# Designing a minibinder for a Bacillales acetyltransferase

The target is an acetyltransferase from Bacillales.

Target sequence: MLIDTNEKLIRTERLFMRKPSIEDIDEFYEIVKNNEVDKWLAVSRGMSREEAEQYVGKLIEHWNQNGFGVWLVFNTTTGEMMGHCGLRYIDGTKDVEIMYLLDLKFWGNGYATEAAQAAIQYAFHTMKINRLIARIRSANDKSKNVLEKSGFKYTQDVNHEGHQLSYYECKEFIIR

Starting binder sequence: MIVDMDVEVRLLEDDDGKYYQFLIYGTDEDGNITFVFVFYDAEEITSEEDFDAAEAEAVAKFEALQ

The predicted pose of the binder on its target:
Amino acid sequence: MLIDTNEKLIRTERLFMRKPSIEDIDEFYEIVKNNEVDKWLAVSRGMSREEAEQYVGKLIEHWNQNGFGVWLVFNTTTGEMMGHCGLRYIDGTKDVEIMYLLDLKFWGNGYATEAAQAAIQYAFHTMKINRLIARIRSANDKSKNVLEKSGFKYTQDVNHEGHQLSYYECKEFIIR
Amino acid sequence: MIVDMDVEVRLLEDDDGKYYQFLIYGTDEDGNITFVFVFYDAEEITSEEDFDAAEAEAVAKFEALQ
């Protein structure tokens, strides 16, 4: 097991983002027990406590195995956990995807876009990759808006195990 | 204390049209990274003077958070 020595934060105007730990499970569970968390599926119910524990464990393991992953997102003023946002490998590939979910009460304020933009720039500048993927259910207009405002462009629709997903791609492009 | 700072500009497009993203980012001596984004509709930035003013505003915003 690698000891995680990275206590470094990502800050934005209104947010800070840090790696998840086991101590975060209960607070994370309060967010996801009433929200959808499946990266490809709209789940009409939230997660159980056991599902949240397993999910956080997978996020931690991804960090341990790969040196990057999904951050927990906090409001800089209040310190309140708002959800999660970050990066992960798409299983069976070397492609990196962005994923995010904030508690419903924080929607409509640009927070998800702000977190996503920070994750994108971390991928480009720290991880030195030049392309990111996002996958959302095709009917998910809220996530589409976040992706487009973060510089993602639609590429294709895919039917995956009965679910209609829209793929998006973001490439680094700097004009000055 | 910020030990490394840079400025980047990207041209993006959403359903409302094209816009510029001014990104200011820096790393402090503990390795913490700060990202600040400032956005302008493309029609707001039509000259080099407009780019310079927008960049200065973004840098000022970044510095105010330190």

All structures and binding effects described here are predicted by computation, not measured in a laboratory.

## The binder's strands and helix

Q: How does the starting binder respond to L12R in its first strand and F37W in its third?

A: The mutant ranks worse. Binder R12 gains a hydrogen bond to the backbone of target S150, while the bulkier W37 trades target Q121 for T12. Hydrogen bonds to the target backbone at K149 and R176 disappear, which may outweigh the gain. The starting binder remains the parent sequence, the best so far and the basis for the next mutant.

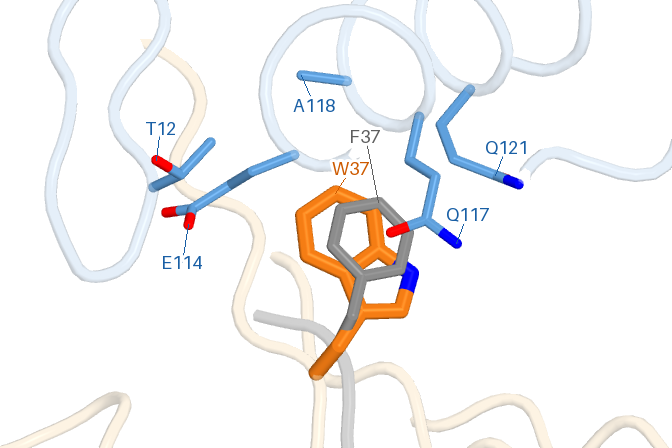
Binder F37W, with the old side chain in gray, the new one in orange, and target T12, Q117, A118 and Q121 in blue. Here and below, any dashes link polar atoms that lie close in one sampled model; the discussion ignores those that don't recur across predictions.

Q: What happens with F35Q in the third strand and L65F at the end of the helix?

A: This pair scores far below the parent sequence. Binder F35 normally nestles among target I10, A118, Q121 and Y122, and L65 forms a backbone hydrogen bond to target R11. Polar glutamine may suit the largely nonpolar site poorly, but the mutant cannot be placed reliably on the target, so the cause stays uncertain.

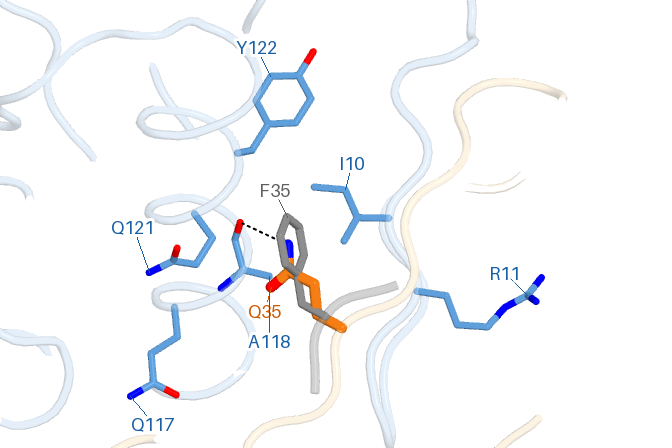
Binder F35Q with target I10, A118, Q121 and Y122.

Q: How do the strand substitutions R10E, Y25I and F37M fare alongside D52S in the helix?

A: Together they are expected to hurt. Binder S52 cannot keep aspartate's salt bridge to target R176, and flexible M37 holds target Q117 but lets go of A118 and Q121. Binder I25 still meets target H125, and E10 gains a hydrogen bond to the backbone of target F173, apparently too little to compensate.

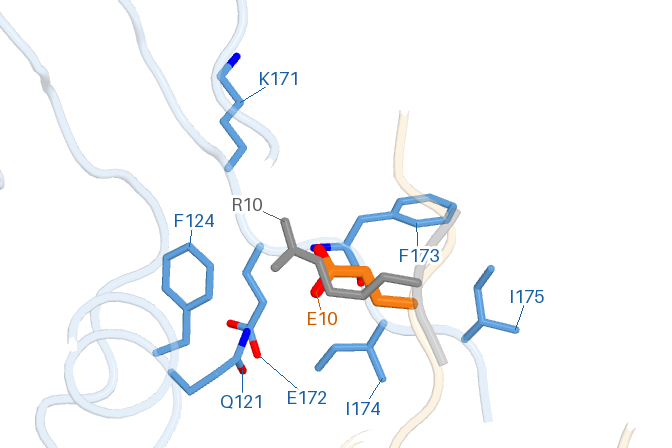
Binder R10E with target F124, F173, I174 and I175.

Q: What comes of D30A in a loop and L65I in the helix?

A: The ranking hardly moves, and the parent sequence stays. Binder D30 only grazes target K8, so alanine has little to lose. Binder I65 gives up the backbone hydrogen bond to target R11 and loosens against E13, which suggests some tolerance at this end of the helix.

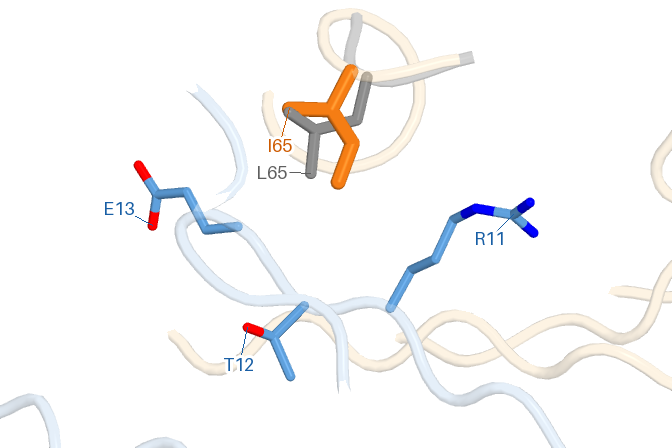
Binder L65I with target R11, T12 and E13.

Q: Where do E8N and V9T in the first strand, F35V in the third and F51W in the helix leave the design?

A: It ranks better, and all four enter the parent sequence. Binder N8 keeps its hydrogen bond to target H125 while removing a negative charge near target E172. The broad ring of binder W51 covers target I175 as well as R176, and T9 retains backbone pairing with I175. Binder V35 sheds the aromatic packing but keeps its backbone bond to target R11. Charge relief and tryptophan packing are plausible benefits, though neither is tested alone.

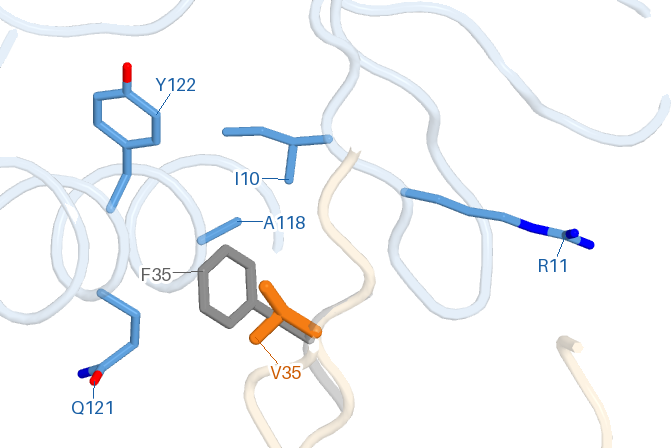
Binder F35V with target I10, R11, A118 and Y122.

## The sheet facing the target's helices

Q: What is the effect of R10L and L12I in the first strand with F37Y and F39Y in the third?

A: The mutant ranks far worse. The hydroxyl-bearing binder residues Y37 and Y39 bond to the target backbone at E114 and K149, and I12 settles against target K149 and G151. However, L10 cannot make arginine's hydrogen bond to target S150, and binder T9 and Y19 lose theirs to target I175 and K149. The new contacts seem to come at the expense of more useful ones.

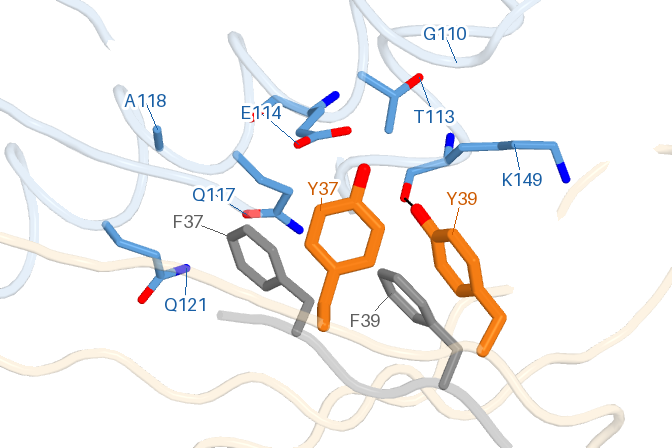
Binder F37Y and F39Y with target E114, Q117 and K149.

Q: How does the binder take Y25L in the second strand and L65Q in the helix?

A: They are expected to hurt a great deal. Binder Y25 lies across target Q121, Y122 and H125 and hydrogen-bonds to T126. Leucine, shorter and lacking a hydroxyl, keeps only H125. Binder Q65 also loses its hold on target R11, so either substitution could contribute.

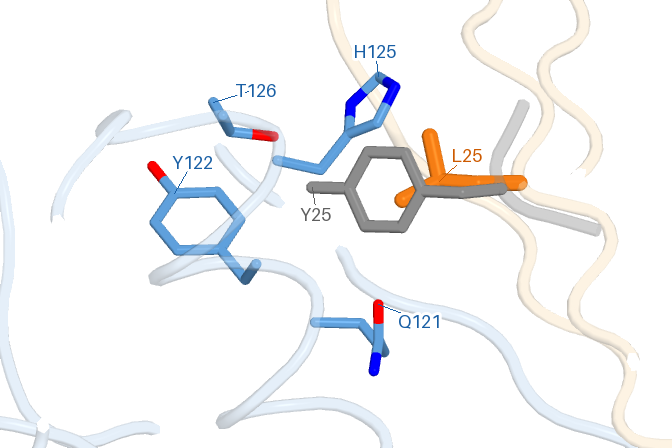
Binder Y25L with target Q121, Y122, H125 and T126.

Q: What if the reversions T9V and V35F accompany Y25R in the sheet and K61R in the helix?

A: The mutant scores about level with the parent sequence and is not kept. Binder F35 regains target I10, A118 and Q121, V9 regains target R176, and R61 preserves the salt bridge to target E13. Binder R25 retains only target H125. Gains and losses may cancel, so Y25 is replaceable in at least this combination.

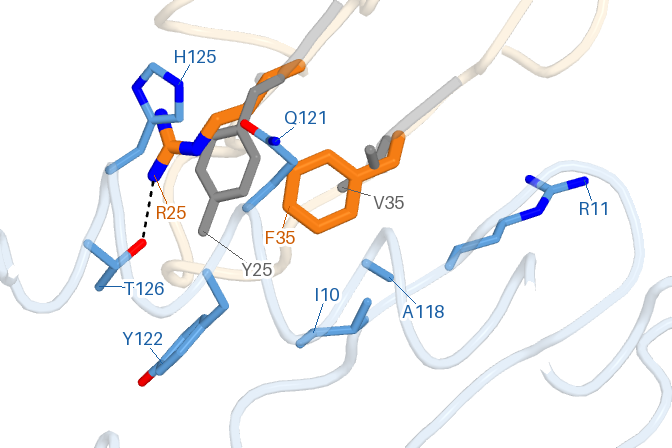
Binder V35F and Y25R with target I10, A118, Q121 and H125.

Q: What does I33V, in the third strand, do alone?

A: It scores above the parent sequence and is carried forward. Like isoleucine, binder V33 pairs its backbone with target L9 and R11 and rests against I10 and Y122. The unchanged contacts do not explain the gain, though a smaller side chain that still favors a strand may fit more easily.

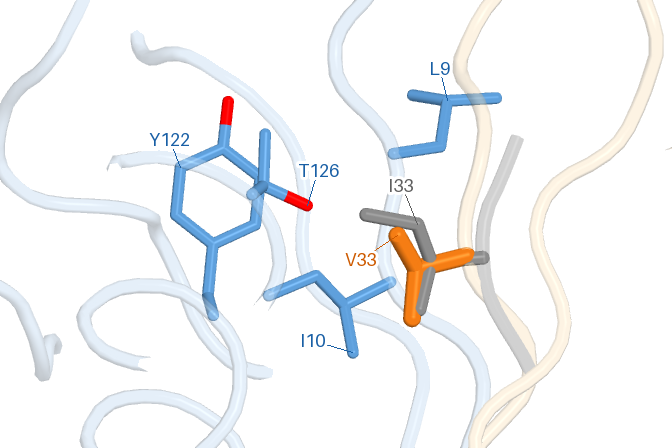
Binder I33V with target L9, I10 and Y122.

Q: How do D4S, Q21P, L23V and V35A, spread across the strands, compare?

A: They rank far worse. Binder P21 loses glutamine's hydrogen bond to target Q117, and proline, with no backbone NH, may also disturb the sheet. Binder A35 no longer reaches target A118. Binder V23 still meets target Q121, and position 4 has no lasting target contact either way.

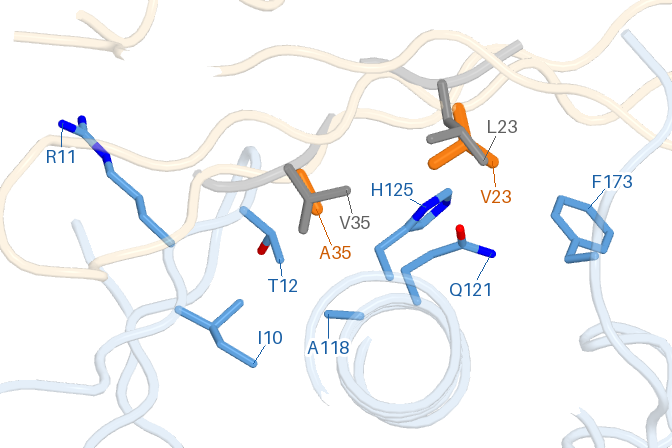
Binder V35A and L23V with target R11, A118 and Q121.

Q: What follows from L12V, Y19D and F37L in the strands with L65A in the helix?

A: The result falls far below the parent sequence. Binder D19 loses the hydrogen bond to the backbone of target K149, and L37 keeps target Q117 but not A118 or Q121. Binder V12 is out of contact, and A65 only brushes target R11 and E13. These smaller side chains probably leave the interface underfilled.

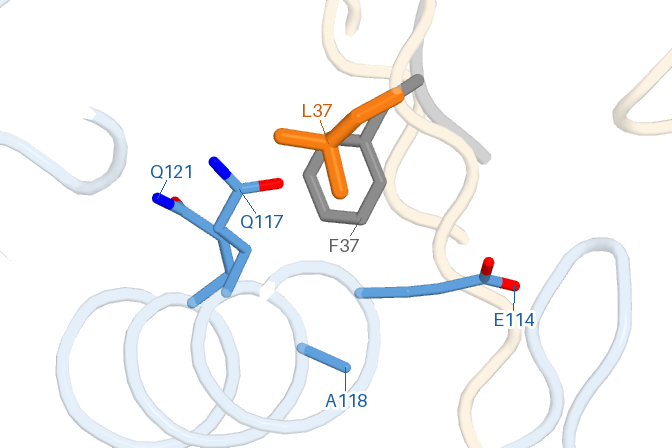
Binder F37L with target Q117, A118 and Q121.

Q: What about Y19F and L23S, both in the second strand?

A: The pair is expected to help and joins the parent sequence. Without its hydroxyl, binder F19 leans on target K149 instead of bonding to its backbone, while S23 largely withdraws from target Q121. Binder N8 now hydrogen-bonds to Q121, and binder R10 to the backbone of target S150. Serine may make room for this rearrangement, but the two effects cannot be separated.

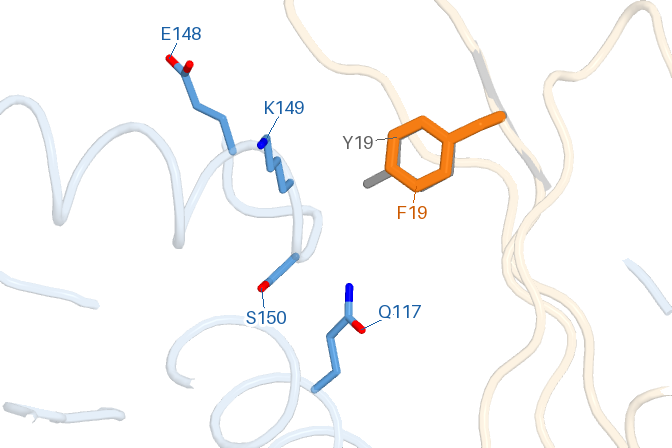
Binder Y19F with target E148, K149 and S150.

## The strand pairings and their surroundings

Q: How does V33R in the third strand fare?

A: It ranks far worse, and no dependable bound arrangement emerges. Binder V33 sits against target I10 and Y122, right where the two backbones pair. A long, charged arginine is probably hard to accommodate in this nonpolar spot.

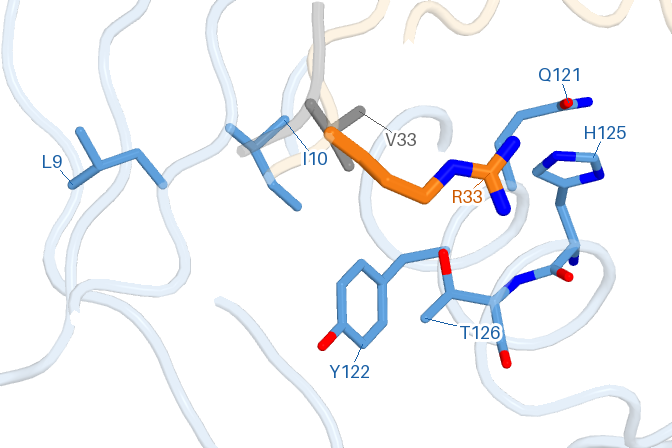
Binder V33R, overlaid on the parent's pose, with target L9, I10 and Y122.

Q: What does E48Q do in the helix?

A: It makes little predicted difference, so E48 stays. Neutral glutamine gives up the salt bridge to target R176, and binder T9 loses its backbone bond to the same residue. These contacts at the very end of the target chain appear to contribute little.

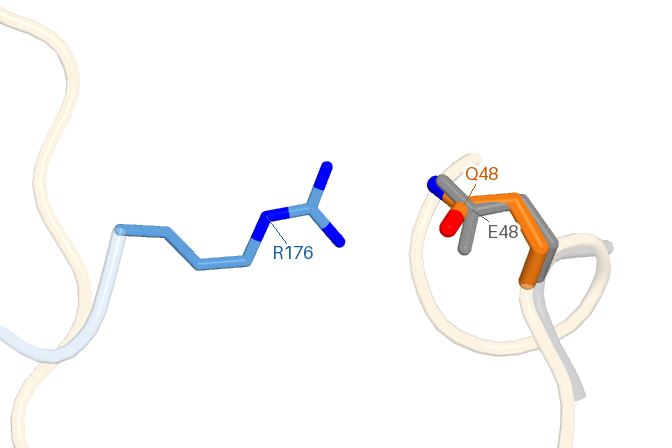
Binder E48Q with target R176.

Q: Where does a mutant with L11A, Y25H and N32T in the strands and D30E in a loop land?

A: It scores far below the parent sequence. Binder T32 lacks asparagine's hydrogen bond to the backbone of target L9. Binder H25 keeps the bond to target T126 but loses Y122, and binder D6 slips off target H125. With binder A11 still touching target I175 and E30 giving up only faint contacts, weaker support around the strand pairing is one possible cause.

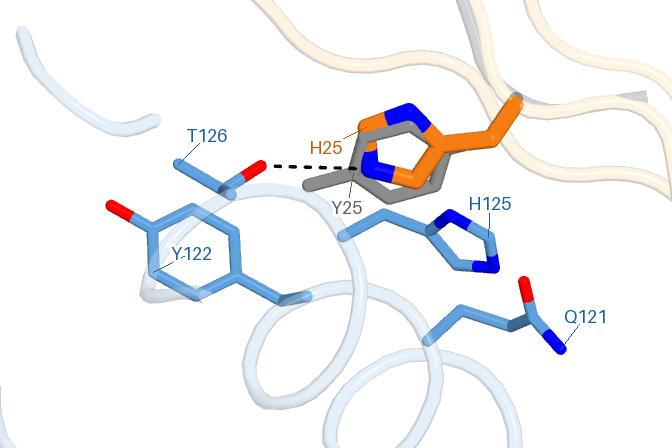
Binder Y25H with target Q121, Y122, H125 and T126.

Q: What results from D4E and N8G in the first strand with Y20E and Q21K in the second?

A: The set is expected to hurt considerably. Binder G8 loses target Q121 and I174, E20 loses target I175, and K21 drops the hydrogen bond to target Q117, while position 4 stays out of contact. Binder T9 also comes unpaired from the target's tail. Flexible glycine and a charge in place of a ring beside nonpolar I175 could both loosen this edge.

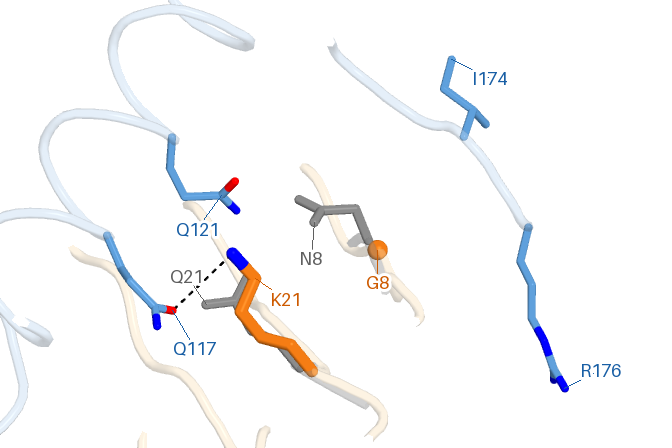
Binder N8G and Q21K with target Q117, Q121 and I174.

Q: How do D4P and V33F in the strands combine with D14Q and D30K in the loops?

A: The mutant ranks far worse. Binder K30 gains contact with target E7 and K8, Q14 keeps target K149, and F33 extends to target Q121. Yet binder Y25 loses target Q121 and Y122, perhaps crowded out by the new ring. Binder P4 makes no stable target contact but could distort its strand.

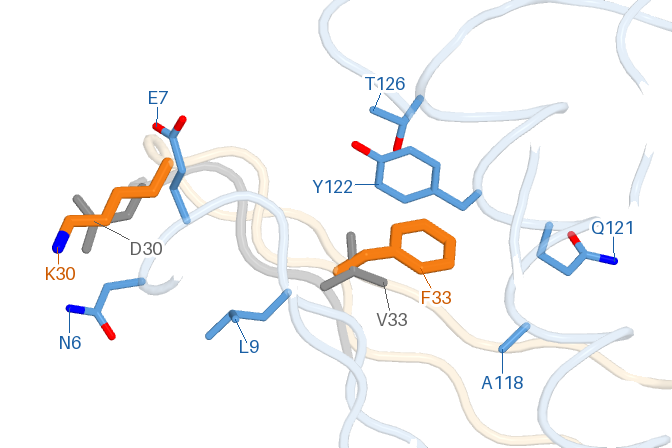
Binder V33F and D30K with target E7, L9, Q121 and Y122.

## The whole interface

The best design carries E8N, V9T, Y19F, L23S, I33V, F35V and F51W. It ranks far better than the start, and its interface is predicted with confidence.

Final binder sequence: MIVDMDVNTRLLEDDDGKFYQFSIYGTDEDGNVTVVFVFYDAEEITSEEDWDAAEAEAVAKFEALQ

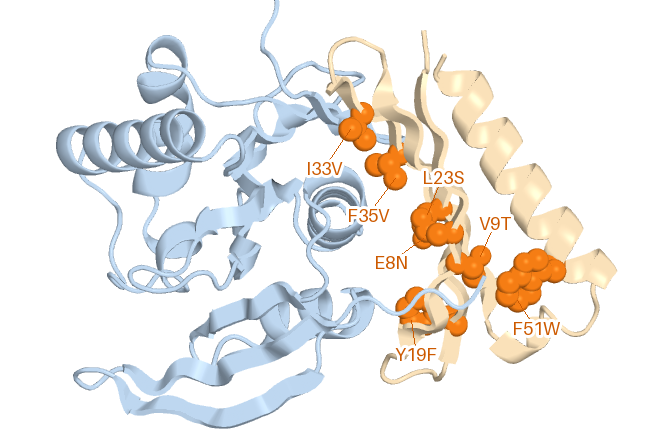
The final complex, with the target in pale blue, the binder in pale orange and side chains that differ from the start as orange spheres.

The predictions favor a sheet that pairs its backbone with the target at both edges: binder positions 33 and 35 with target L9 and R11, and position 9 with target I175. The clearest preference is at binder position 33, where valine ranks above isoleucine and far above arginine. Position 35 accepts valine or phenylalanine.

The other preferences are inferred from combined substitutions. They point to binder aromatics against the target's helices, with Y25 beside target Y122 and H125, F37 over Q117 and A118, and F19 on K149. Binder L11, Y20 and W51 supply nonpolar surface for target I175. Neutral amides at binder positions 8, 21 and 32, along with R10, provide hydrogen bonds, and a positive residue at 61 complements target E13.

The predictions argue against bulk or charge at binder position 33, proline or glycine in the strands, and shrinking several packing residues at once. They also favor preserving the backbone pairings and aromatic packing over adding new hydrogen bonds that displace them.